Designing a minibinder against a restriction endonuclease

The binder covers a mostly helical surface of its target, a restriction endonuclease or possibly one domain of it. Aromatic and aliphatic side chains form the middle of this patch, with arginines and other polar residues around them.

Target sequence: MTTPAPDGKPWYWEGHVQATLVRWLAARHYSVVSAADTASREAGIDVMAVAPDGQELWVSAKGFPEKSRCPQARHWFAGALFDLVFYRSQRADVRLALALPAGFPTYHGLLARVGWLKASLPFTVFWVADDGSVSEE

Starting binder: MSSLDSEDFEKFFISTFESYDSLFKKVIKKNGDDDDDDNEDYDPGSDALFEGFLKKLASLLKIIPARS

The binder has two helices joined by an acidic loop. Structures and effects alike are computed, and none has been confirmed by experiment. Each mutant is compared with the template, the best design so far.

Q: What does E51->N/F53->E do in the binder's second helix?

A: It is predicted to be strongly deleterious. The mutant cannot be placed reliably on the target. In the template, E51 forms a salt bridge with target R113, and F53 lies against target A78 and F82. Putting a charge on that nonpolar surface is a plausible cause, though the substitutions are not separated.

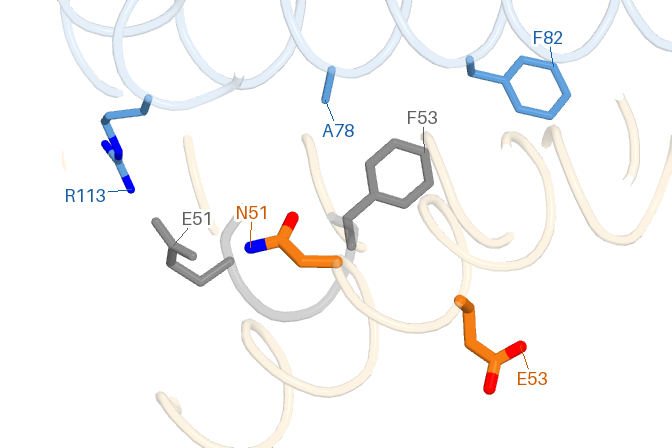
F53->E/E51->N laid onto the template's pose near target A78, F82 and R113, with old side chains gray, new ones orange and target residues blue. The close-ups each come from a single predicted structure, whose polar contacts are dashed; only those that persist from model to model count as bonds in the text.

Q: How does F50->Y/L60->E fare in the same helix?

A: The calculation disfavors it, and its binding mode is uncertain. Binder F50 normally nestles among target R74, F77, A78, L110 and R113, where a hydroxyl may be hard to accommodate. L60 has no consistent contact, but the new charge there could also matter.

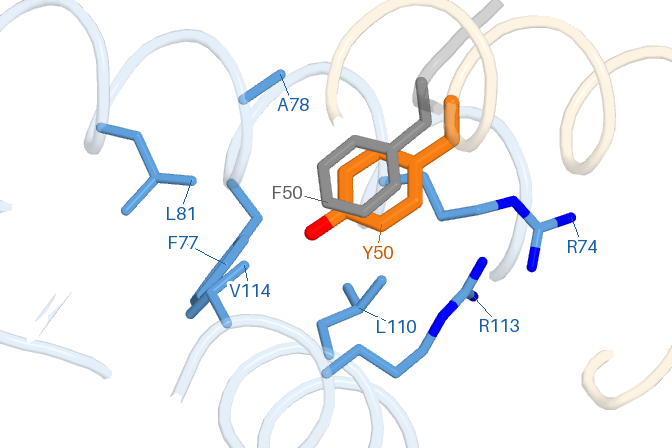
F50->Y among target R74, F77, A78, L110 and R113.

Q: What about F17->K/L61->I, one substitution in each helix?

A: This pair is predicted to be beneficial and becomes the template. K17 gives up the phenylalanine's contact with target G79 but still meets F82, presumably through its hydrocarbon stem. I61 keeps target V85, L117 and L121 and adds S120. Binder T16 and Y20 also reach target F82, and binder F53 reaches target L81, so the gain may reflect a broader adjustment.

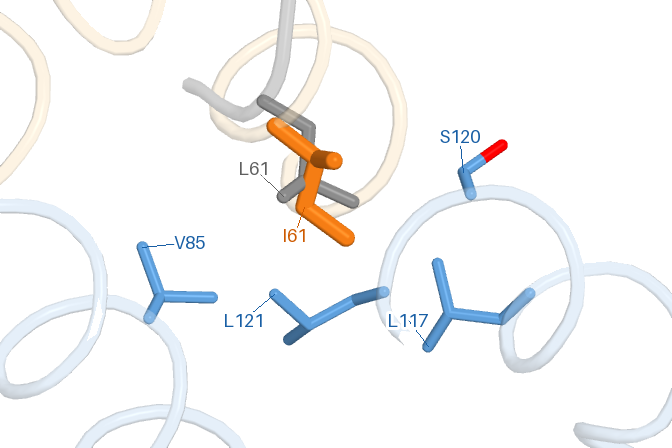
L61->I beside target V85, L117, S120 and L121.

Q: What follows from K17->R/D43->E/F50->L/F53->P, spanning both helices and the loop?

A: The mutant is disfavored. R17 gains a salt bridge to target D83 and a hydrogen bond to the G79 backbone, but approaches the like charge of target K62. E43 makes no lasting contact. Of their former target partners, L50 retains only L110 and P53 only F82. Lost aromatic packing, and a proline inside a helix, probably outweigh the new polar bonds.

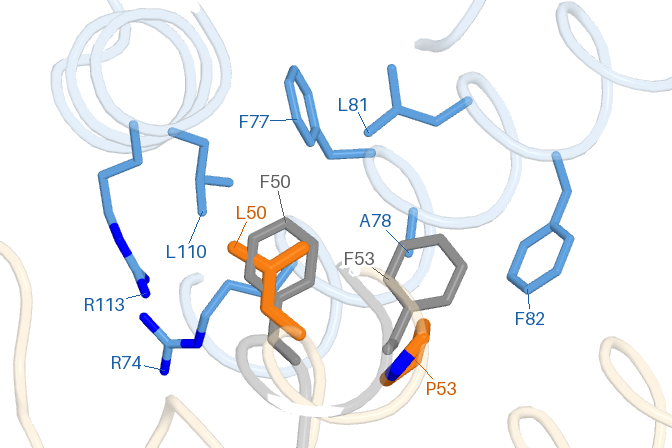
F50->L/F53->P facing target F77, A78, L81, F82 and L110.

Q: How does the design respond to T16->N/D37->Q/E51->K/L57->Q?

A: The predicted effect is strongly deleterious. No dependable arrangement emerges, so only the old contacts offer clues. Binder L57 sits against target L81, V85 and L117, a poor setting for an amide, and K51 would bring a positive charge toward target R113. T16 touches target F82, while loop residue D37 only grazes target R69.

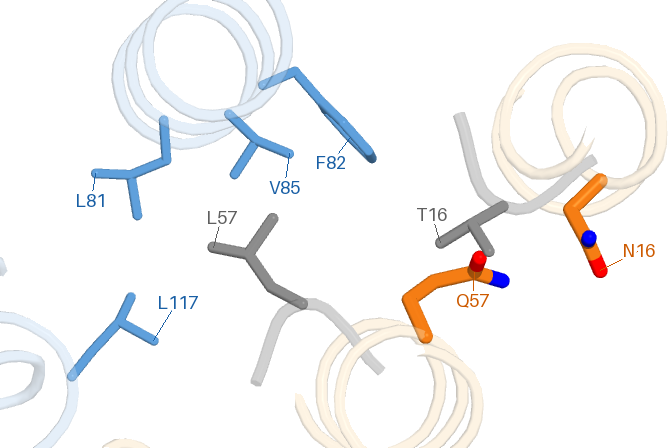
L57->Q/T16->N laid onto the template's pose near target L81, F82, V85 and L117.

Q: What is the effect of F13->M/S46->T, in the first and second helices?

A: The calculation strongly favors it, making it the new template. M13 meets the same target residues as the phenylalanine, F82, V85 and F86, and its flexibility may ease the fit. T46 trades a hydrogen bond to target R74 for contact with target P71. The recently gained contacts of binder T16, Y20 and F53 disappear, so contacts alone do not explain so large a gain.

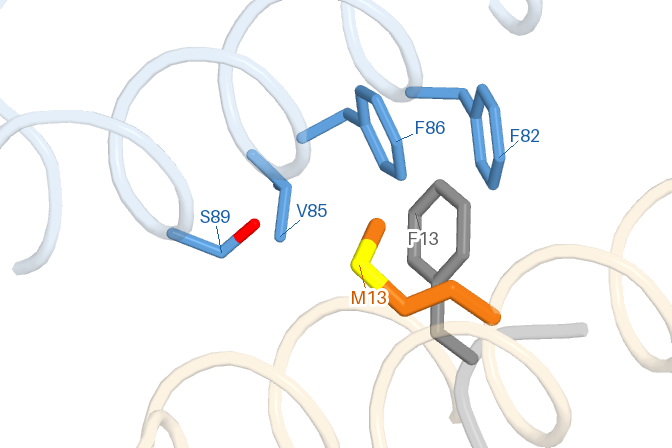
F13->M against target F82, V85, F86 and S89.

Q: Where does Y20->H/I64->V leave the design?

A: It is predicted to be deleterious. The smaller H20 only brushes target H75 and A78, which the tyrosine rests against. V64 keeps target R88 and S89, but binder E10 loses its hydrogen bond to target Q90. Looser contact at both ends of the patch may be responsible.

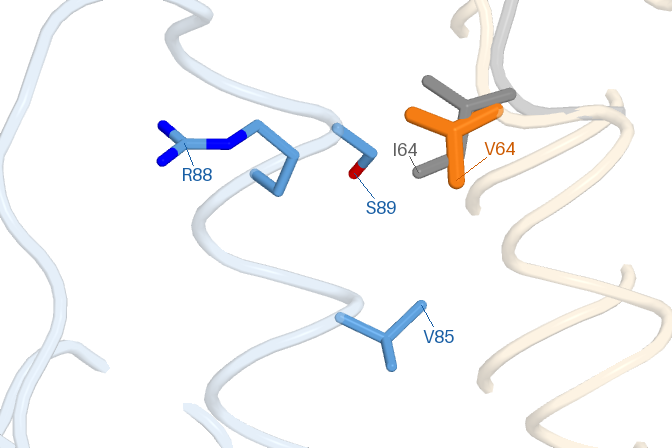
I64->V near target V85, R88 and S89.

Q: What happens with K26->A/A66->K, late in each helix?

A: This mutant is strongly disfavored. Neither position holds a contact before or after, yet the binder shifts. Its T16 and Y20 gain contacts, while E10 loses target F86 and Q90 and M13 loses target V85. Positions outside the interface can apparently affect how the helices sit, though the mechanism is unclear.

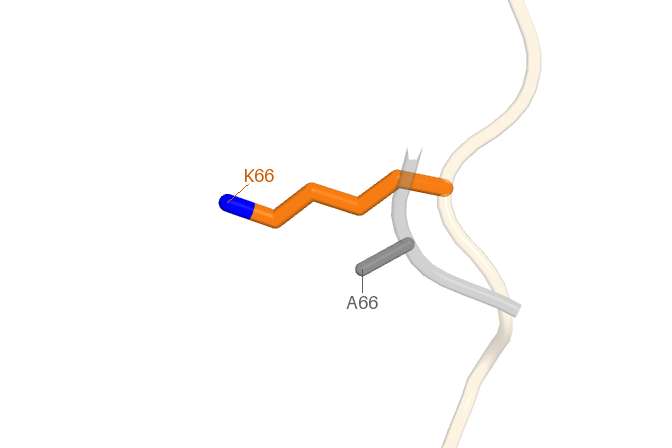
A66->K, with no target residue close enough to be drawn.

Q: How does E10->Y/T46->W/F50->Y/I61->N compare, with every substitution in a helix?

A: A strongly deleterious effect is predicted. Y10 loses the hydrogen bond to target Q90, and Y50 loses target R74 and A78. N61 hydrogen-bonds to target S120 but abandons V85 and L117. Bulky W46 touches target P71 and R74, and may crowd binder F24 and D43, which both lose P71.

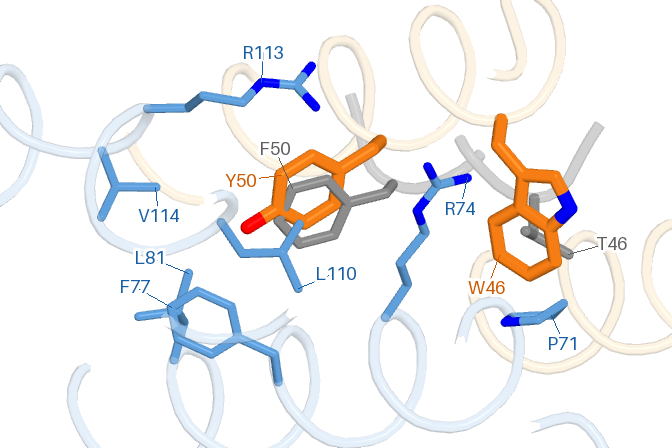
F50->Y/T46->W near target P71, R74, F77, L110 and R113.

Q: What does D35->A/S68->Q do in the binder's loop and tail?

A: It is predicted to be neutral, and the template stays. Neither position engages the target in either version, which fits the unchanged outcome.

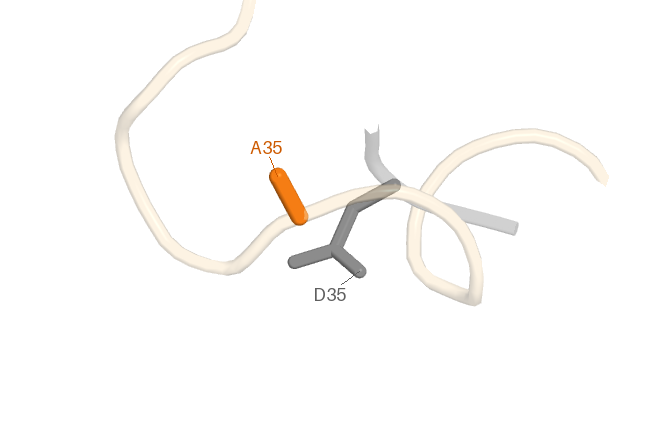
D35->A, with no target residue near enough to show.

Q: What comes of K11->D/S19->G/E40->P/D43->N, in the first helix and loop?

A: The calculation finds it neutral, so it is not kept. Binder positions 11 and 19 stay clear of the target. P40 gives up target C70, N43 keeps target P71, and both hydrogen-bond through their backbones to target R74. New hydrogen bonds evidently need not bring a net gain.

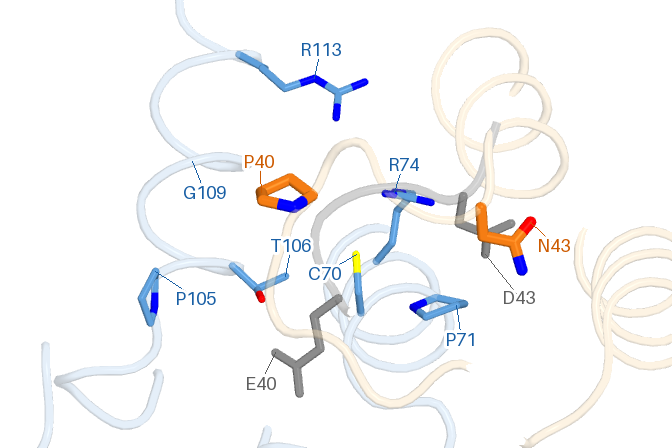
E40->P/D43->N, with the old binder laid onto the new pose, near target C70, P71 and R74.

Q: How does F9->Y/K17->Y/D21->E/F50->Y perform across the two helices?

A: It is disfavored by the calculation. Y9 keeps target S89 and Y17 regains target G79, but E21 touches target H75 without the aspartate's hydrogen bond. Y50 loses target R113, and binder L54 loses target V114. Tyrosine at 50 again accompanies a decline, although it is never tested alone.

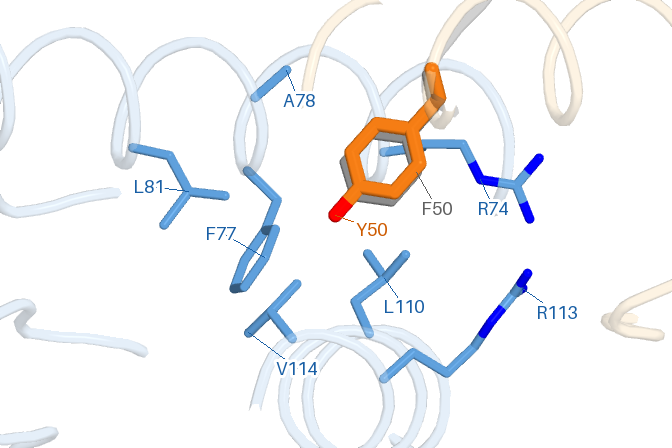
F50->Y beside target R74, F77, A78, L110, R113 and V114.

Q: What about E18->A/I28->M in the first helix?

A: The predicted effect is neutral, leaving the template unchanged. Binder position 18 makes no regular contact. M28 keeps target P71 and drops target S68, suggesting that this edge contact matters little.

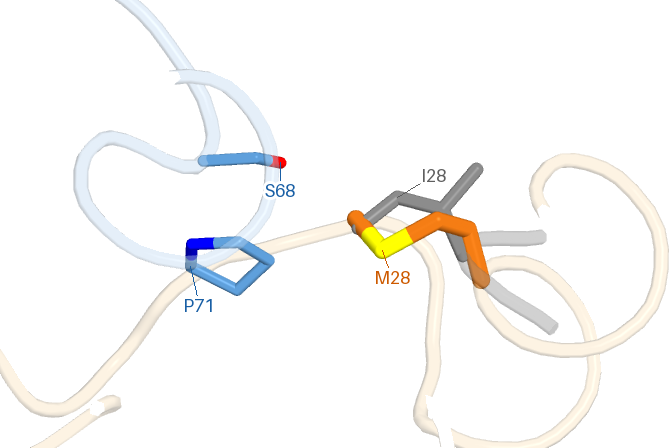
I28->M next to target S68 and P71.

Q: What results from E40->D/E51->S, in the loop and second helix?

A: This pair is predicted to be neutral and is not adopted. D40 still touches target C70, and S51 replaces the salt bridge to target R113 with a hydrogen bond. Binder R67 gains contacts with target S89 and Q90. The salt bridge seems dispensable here, so its loss alone probably does not explain the earlier declines involving position 51.

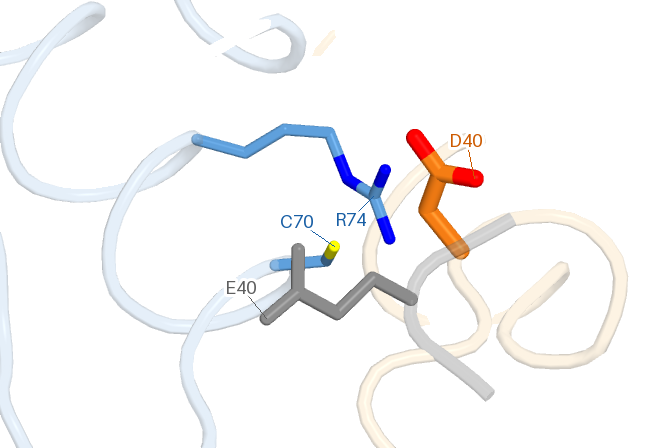
E40->D, with the old binder laid onto the new pose, near target C70 and R74.

Q: How does D43->N/K56->Q/L60->M/P65->K fare in the loop and second helix?

A: It is favored and becomes the template. M60 reaches target F82 and V85, where leucine had no stable contact, and K65 hydrogen-bonds to the backbone of target S120. Q56 stays out of contact. N43 again bonds to target R74 through its backbone, but it also appeared in a neutral mutant, so the helix substitutions seem likelier sources of the gain. Elsewhere, binder I14 gains target F86, and binder M13 exchanges target V85 for S89.

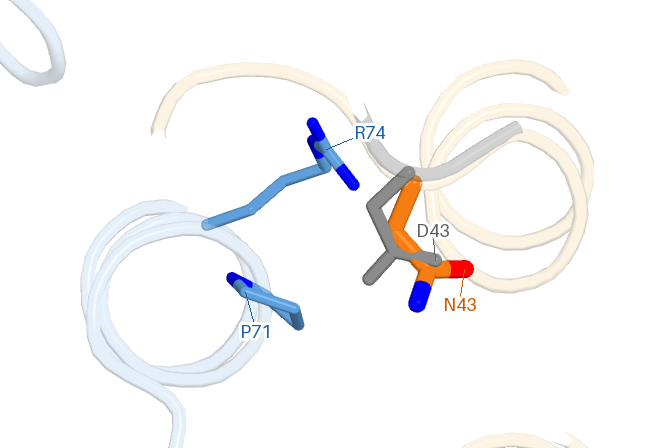
D43->N beside target P71 and R74.

Q: What is the effect of F24->S/F53->V, one in each helix?

A: The mutant is predicted to be deleterious. S24 loses target P71 and Q72, keeping only H75, while V53 loses target A78 and keeps F82. Binder T16, Y20 and K25 pick up contacts, but these apparently cannot replace the broad surfaces of the rings.

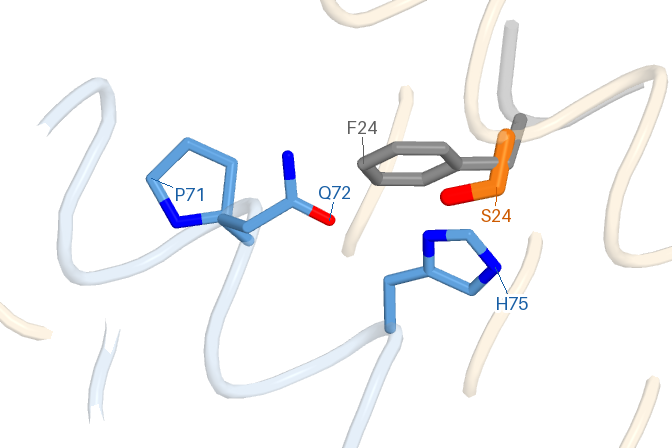
F24->S facing target P71, Q72 and H75.

Q: What does F9->L/Y20->N do in the first helix?

A: The calculation rates it neutral, and the template stands. L9 loses a marginal contact with target S89, and N20 lets go of target H75 and A78, while binder M13, D21 and F24 adjust their contacts. The ring at 20 thus looks dispensable, which casts doubt on blaming it for the decline with Y20->H/I64->V.

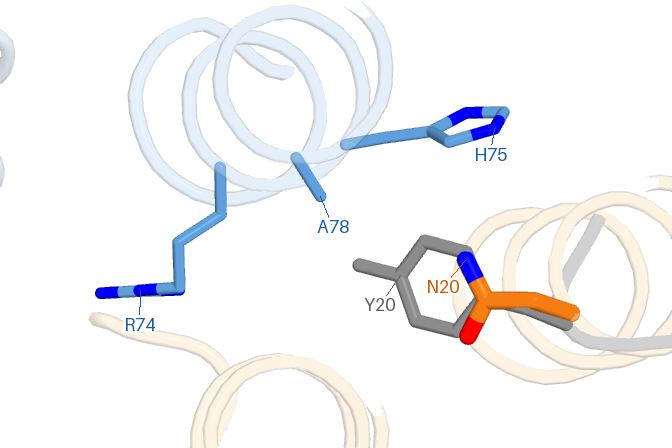
Y20->N near target R74, H75 and A78.

The best design carries F13->M/F17->K/D43->N/S46->T/K56->Q/L60->M/L61->I/P65->K. It is strongly favored over the start, and its interface is predicted with confidence.

Final binder: MSSLDSEDFEKFMISTKESYDSLFKKVIKKNGDDDDDDNEDYNPGTDALFEGFLKQLASMIKIIKARS

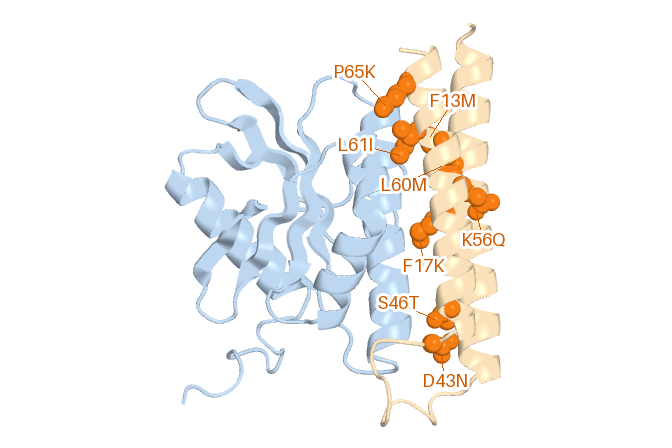
The final complex, with the target pale blue, the binder pale orange and side chains that differ from the start as orange spheres.

The predictions favor a continuous nonpolar face on the binder. That means phenylalanine at 50 beside target F77 and L110, at 53 over target A78 and F82, and at 24 against target P71 and H75. Methionines at 13 and 60 suit the area around target F82, while L54, L57, I61 and I64 cover target V85, V114, W116, L117 and L121.

At the rim, the favored design pairs binder E10 with target Q90, D21 with target H75, D47 with target R74 and R113, and K65 with the target S120 backbone. Binder positions 9, 20, 28 and 40 appear tolerant, as does serine at 51.

The predictions argue against shrinking the binder's central phenylalanines, placing tyrosine at 50, or putting polar side chains at 53, 57 or 61. Even helix positions away from the target call for care. Because every mutant combines substitutions, these preferences remain inferences.